# Side-chain replacements in a nanobody directed at a Nonomuraea lipoprotein

The target is a lipoprotein from Nonomuraea, possibly a single domain of it. The site spans several β-strands, their neighbouring loops and a short, acidic helical stretch. The binder is a 113-residue nanobody, numbered sequentially rather than by an antibody scheme.

Target sequence: MSAALVCAVTACAASGTPTLQEAAQRLDADAETLISQWHLSAVERAEDHSCLPGQVRRFVRAESDLTGDFPALLDRLQAMGYAKVADDQDLRDGDEDVSVLRDPRTRVTFELTLLSGDHPGVQVVGKTICYAID

Starting nanobody: QVQLQESGGGLVQAGGSLRLSCAASGNLFFLNKLGWYRQAPGKEREFVAAIITERFTRYADSVKGRFTISRDNAKNTVYLQMNSLKPEDTAVYYCASKTEGYWGQGTQVTVSS

All structures and outcomes here are computed, and none is measured. Each trial alters the parent sequence, meaning the best design so far, and is compared with it. Replacements are always in the binder.

## 1. F30→N

The F30→N variant, altered in CDR1, is predicted to lose much of its affinity. In the parent, F30 rests against target A46, E47, D48 and F59, whereas the variant has no reliable binding pose. A small polar amide probably cannot cover this surface as the aromatic ring does.

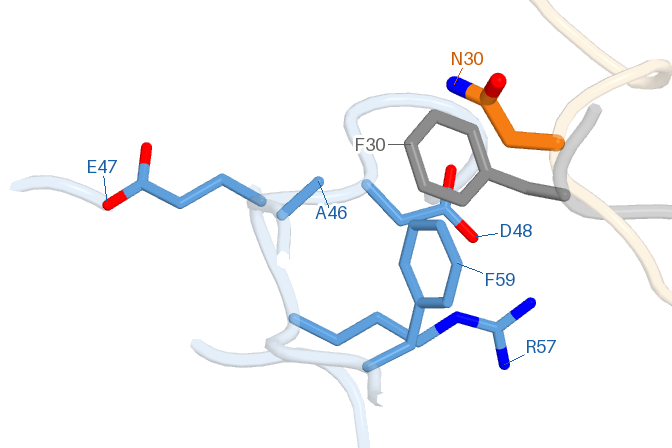
F30→N beside target A46, E47, D48, R57 and F59, with the old side chain gray, the new one orange and target residues blue. Dashes in these pictures mark polar contacts in a single prediction; only those that persist from model to model count as bonds in the text.

## 2. F29→A and E100→Q

With F29→A in CDR1 and E100→Q in CDR3, the variant performs far worse than the parent sequence in prediction. Alanine removes a ring lying against target E44, F59 and R61, and glutamine removes the charge that pairs with target R57 and K127. No dependable complex emerges, and either loss could be responsible.

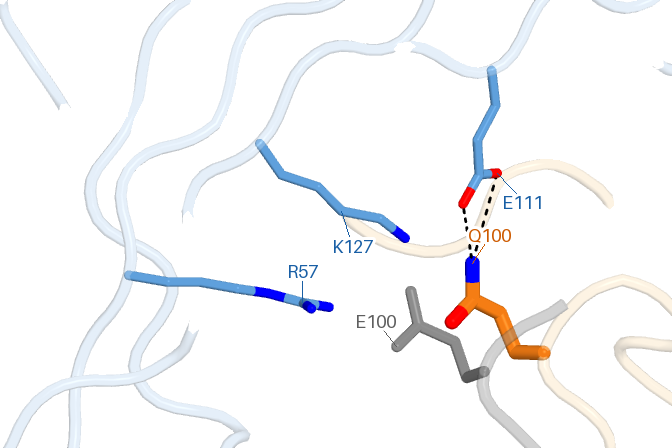
E100→Q with target R57, E111 and K127.

## 3. E100→T

The predicted binding call for E100→T is a large loss, and the pose becomes uncertain. Threonine is short and neutral, so it cannot form salt bridges to target R57 and K127. These apparently outweigh any repulsion between binder E100 and nearby target E111.

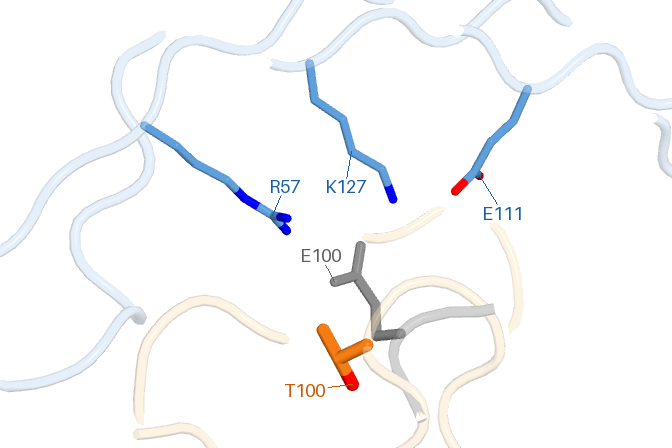
E100→T overlaid on the parent's pose, with target R57, E111 and K127.

## 4. N32→G, T53→Q, R55→I and F56→T

Combining N32→G in CDR1 with T53→Q, R55→I and F56→T in CDR2 sharply lowers computed affinity. In the parent, N32 hydrogen-bonds to target E111 and Q123, R55 pairs with E63, and F56 lies against L115 and H119, while T53 only grazes R61 and Q123. The variant cannot be placed confidently, and no single replacement can be blamed.

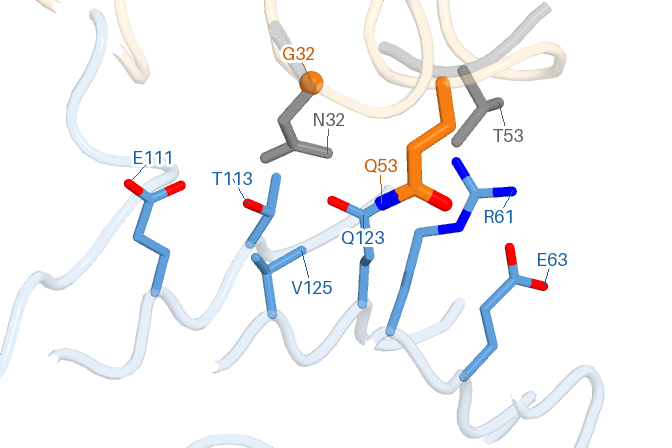
T53→Q and N32→G overlaid on the parent's pose, with target R61, E63, E111, T113, Q123 and V125.

## 5. F30→N and E100→D

The F30→N, E100→D variant is expected to bind far more weakly, and it lacks a credible pose. Aspartate keeps the charge facing target R57 and K127, but the ring against target F59 is gone. Since F30→N alone has a similar effect, little can be learned about D100.

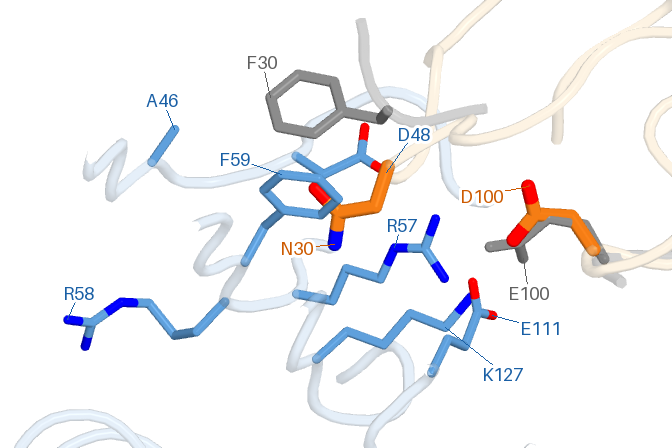
F30→N and E100→D overlaid on the parent's pose, with target A46, D48, R57, F59 and K127.

## 6. N27→D, F30→Y, K33→T and T53→S

Against the target, the variant with N27→D, F30→Y and K33→T in CDR1 and T53→S in CDR2 is predicted to perform far worse. Its placement is unresolved. Threonine forfeits the salt bridges from K33 to target D95 and D97, and tyrosine adds a hydroxyl to a well-packed ring. Positions 27 and 53 make only marginal contact in the parent. The individual effects cannot be separated.

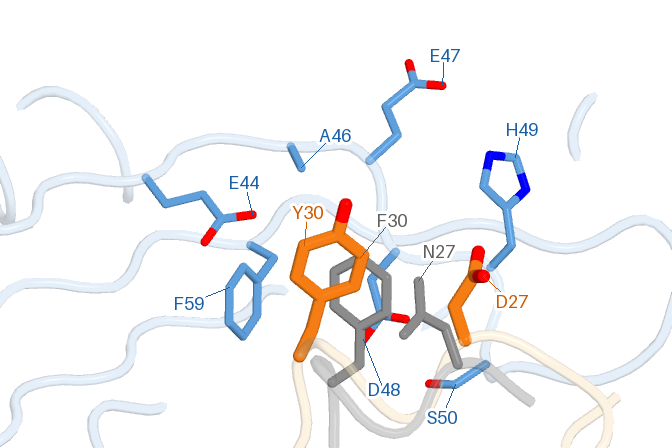
F30→Y and N27→D with target E44, A46, E47, D48, S50 and F59.

## 7. F29→H and K33→R

For F29→H with K33→R, both in CDR1, the predicted binding call is a gain. Histidine still lies against target E44 and trades packing on F59 and R61 for hydrogen bonds to E44 and R61, plausibly suiting these charged neighbours. Arginine retains the salt bridges to target D95 and D97. Binder N32 also gains contact with target V125, although binder R58 loses its bond to the G94 backbone. The replacements share the credit, and both enter the parent sequence.

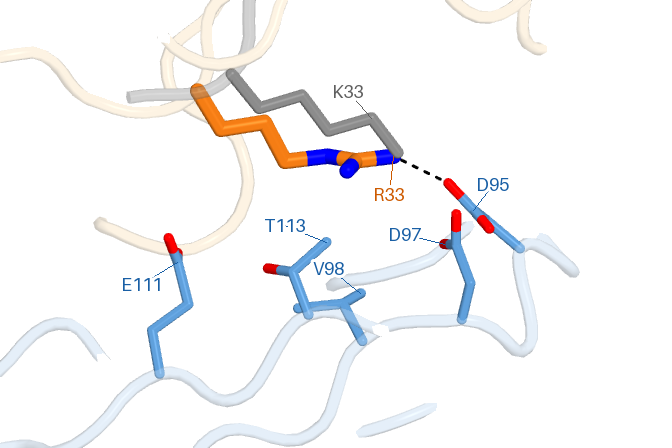
K33→R with target D95, D97, V98, E111 and T113.

## 8. F56→Y

With F56→Y in CDR2, computed affinity improves over the parent sequence. Phenylalanine lies against target L115 and H119, yet tyrosine merely brushes S116. Elsewhere, binder R33 gains a salt bridge to target E96, while both it and binder R58 lose their pairing with D97. These contacts do not explain the improvement. Y56 is carried forward.

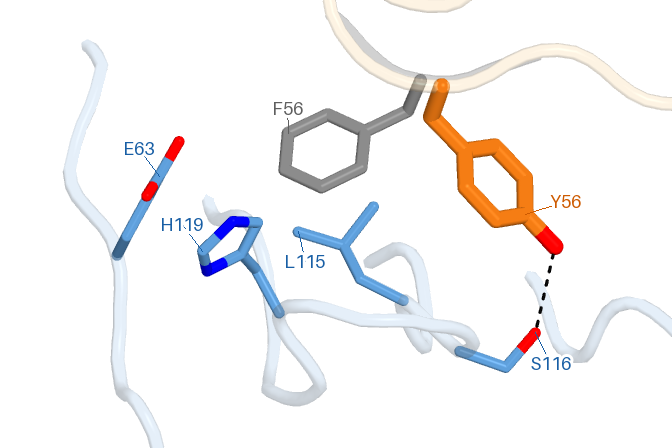
F56→Y with target E63, L115, S116 and H119.

## 9. T99→A

The T99→A variant, altered in CDR3, is predicted to lose affinity. Threonine sits against target V100 and E111 and hydrogen-bonds to the latter, whereas alanine keeps only the V100 contact. Losing the hydroxyl may be the cost in this background, despite new contacts from binder Q1 to target L52 and Q55.

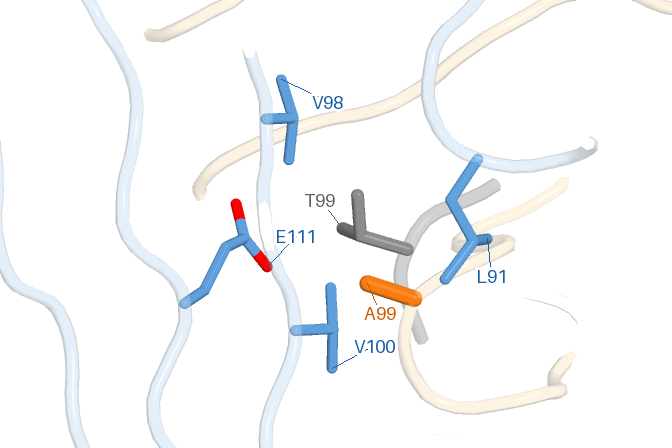
T99→A with target L91, V98, V100 and E111.

## 10. G26→R, N27→Q, R33→L and R55→Q

With G26→R, N27→Q and R33→L in CDR1 and R55→Q in CDR2, the modelled variant performs far worse than its parent. R26 gains contacts with target S50, C51 and P53, and Q27 remains peripheral. L33 meets target V98 but gives up salt bridges to E96 and E111, while position 55 loses its pairing with E63 and most of its contact with H119. Removing positive charges that face acidic residues is a plausible cause, though not an isolated one.

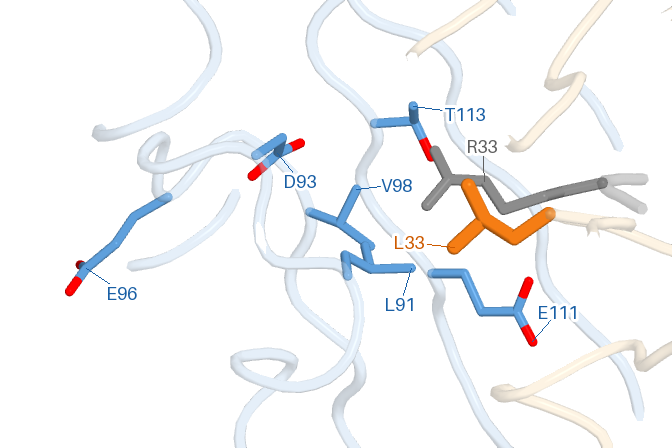
R33→L with target L91, D93, E96, V98, E111 and T113.

## 11. I52→V

The predicted binding call for I52→V in CDR2 is essentially no change. Isoleucine only skims target E96, T113, L115 and Q123, and valine remains in light contact with E96 and Q123. The missing carbon seems to contribute little, and the parent sequence stands.

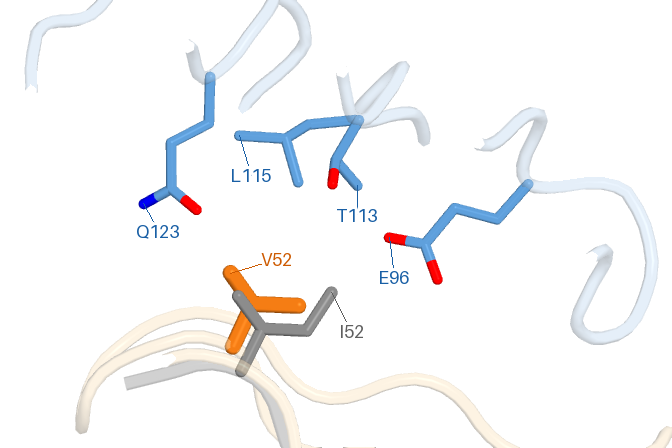
I52→V with target E96, T113, L115 and Q123.

## 12. Y56→N

Computed affinity for Y56→N declines relative to the parent sequence. Asparagine contacts target L115 and hydrogen-bonds to the S116 backbone, where tyrosine makes only glancing contact. A closer interaction therefore need not help, and the contacts leave the preference for tyrosine unexplained.

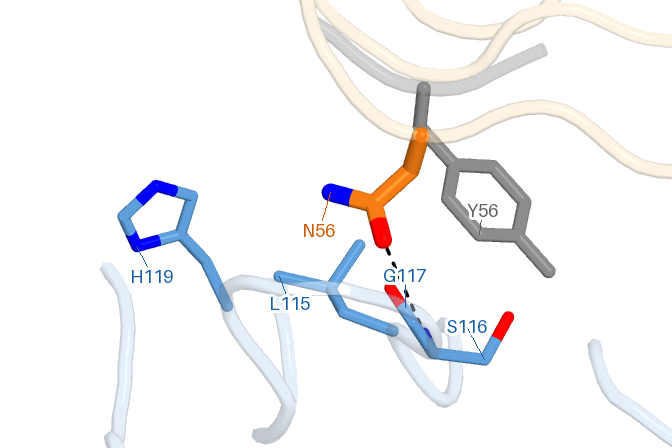
Y56→N with target L115, S116, G117 and H119.

## 13. T99→A and E100→D

The T99→A, E100→D variant is expected to lose affinity. A99 lacks threonine's hydrogen bond to target E111, although its backbone bonds to R102. The shorter D100 preserves the salt bridges to target R57 and K127 but no longer packs against K127. Since T99→A alone is also unfavourable, the aspartate is not necessarily at fault.

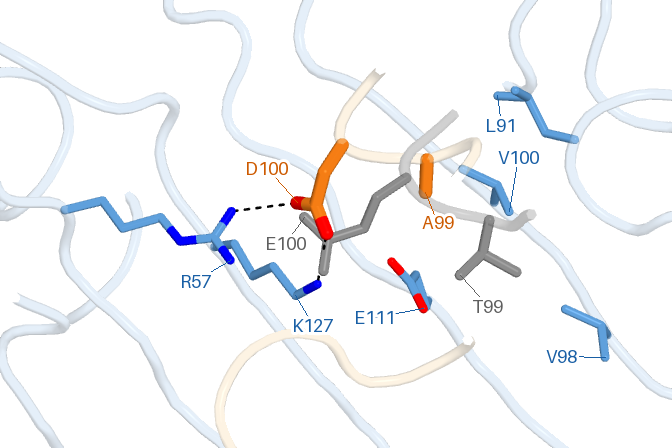
T99→A and E100→D with target R57, V98, V100, E111 and K127.

## 14. L31→M, I52→V, T99→A and E100→D

The variant joining L31→M in CDR1 with I52→V, T99→A and E100→D is predicted to perform better than the parent sequence. L31 has no stable target contact, whereas the backbone of M31 hydrogen-bonds to target K127. V52 stays marginal, A99 fits against target V100 and E111 and bonds through its backbone to R102, and D100 keeps its salt bridges. Binder R33 and Y37 now engage target D95.

Trials 11 and 13 make M31 a candidate for the difference, perhaps through loop positioning, but it is never tested alone. All four replacements are carried forward.

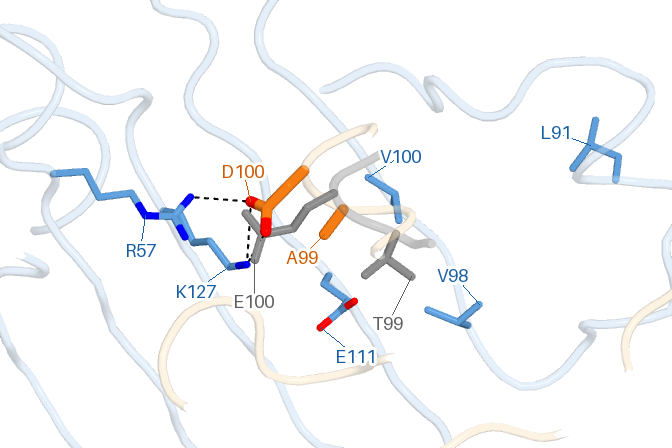
T99→A and E100→D with target R57, L91, V98, V100, E111 and K127.

## 15. H29→A, N32→D, A99→T and D100→I

For H29→A and N32→D in CDR1 with A99→T and D100→I in CDR3, the predicted binding call is a large loss. No trustworthy pose remains. Alanine removes the hydrogen bond to target E44, D32 brings negative charge toward target E111, and isoleucine cannot pair with target R57 or K127. T99 restores the starting residue. Several of these changes could contribute.

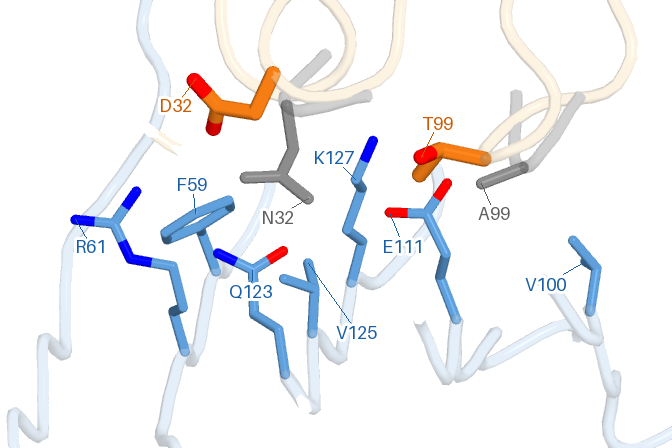
N32→D and A99→T overlaid on the parent's pose, with target V100, E111, Q123, V125 and K127.

## 16. D100→T

Computed affinity for D100→T falls far below that of the parent sequence. The salt bridges to target R57 and K127 vanish, and threonine finds no lasting partner. Binder M31, N32 and R33 also lose bonds to target K127, E111 and D95, respectively. Together with trial 3, this suggests that the carboxylate anchors the surrounding interface.

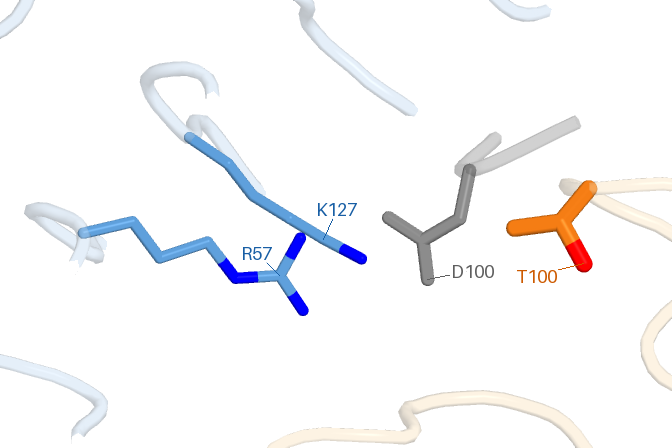
D100→T with target R57 and K127.

## The resulting design and what the target favours

The best design comes from trial 14 and carries F29→H, L31→M, K33→R, I52→V, F56→Y, T99→A and E100→D. Its modelled interface is confident, and it is predicted to bind far better than the starting nanobody.

Final nanobody: QVQLQESGGGLVQAGGSLRLSCAASGNLHFMNRLGWYRQAPGKEREFVAAIVTERYTRYADSVKGRFTISRDNAKNTVYLQMNSLKPEDTAVYYCASKADGYWGQGTQVTVSS

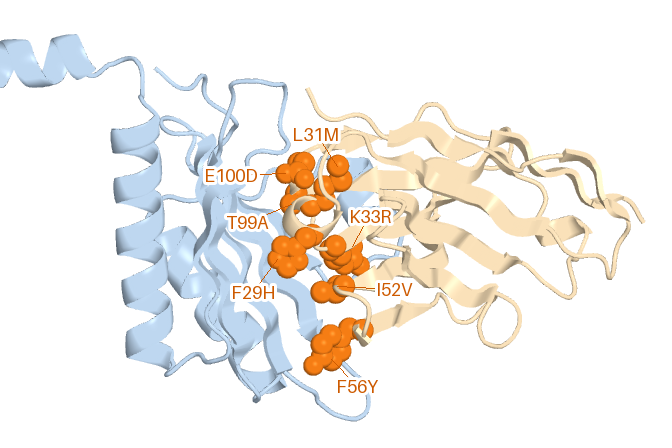
The final complex, with the target pale blue, the binder pale orange and side chains differing from the start as orange spheres.

The predictions most clearly favour an acidic side chain at binder position 100, facing target R57 and K127, and phenylalanine at position 30, against target A46, D48 and F59. Evidence from combined replacements also supports histidine at 29 beside target E44, a neutral amide at 32 beside E111 and Q123, and arginine at 33 facing D95 and D97. Binder K98 and framework residues Y37, E44, R45 and F47 meet the target stretch from Q89 to D95, but their importance is untested.

Tyrosine is preferred at position 56, while position 52 accepts isoleucine or valine. Alanine at 99 is favourable only as part of the combination that includes M31. The changes to avoid are neutralising position 100, putting a small polar residue at 30 and, less certainly, removing the positive charges at 33 and 55.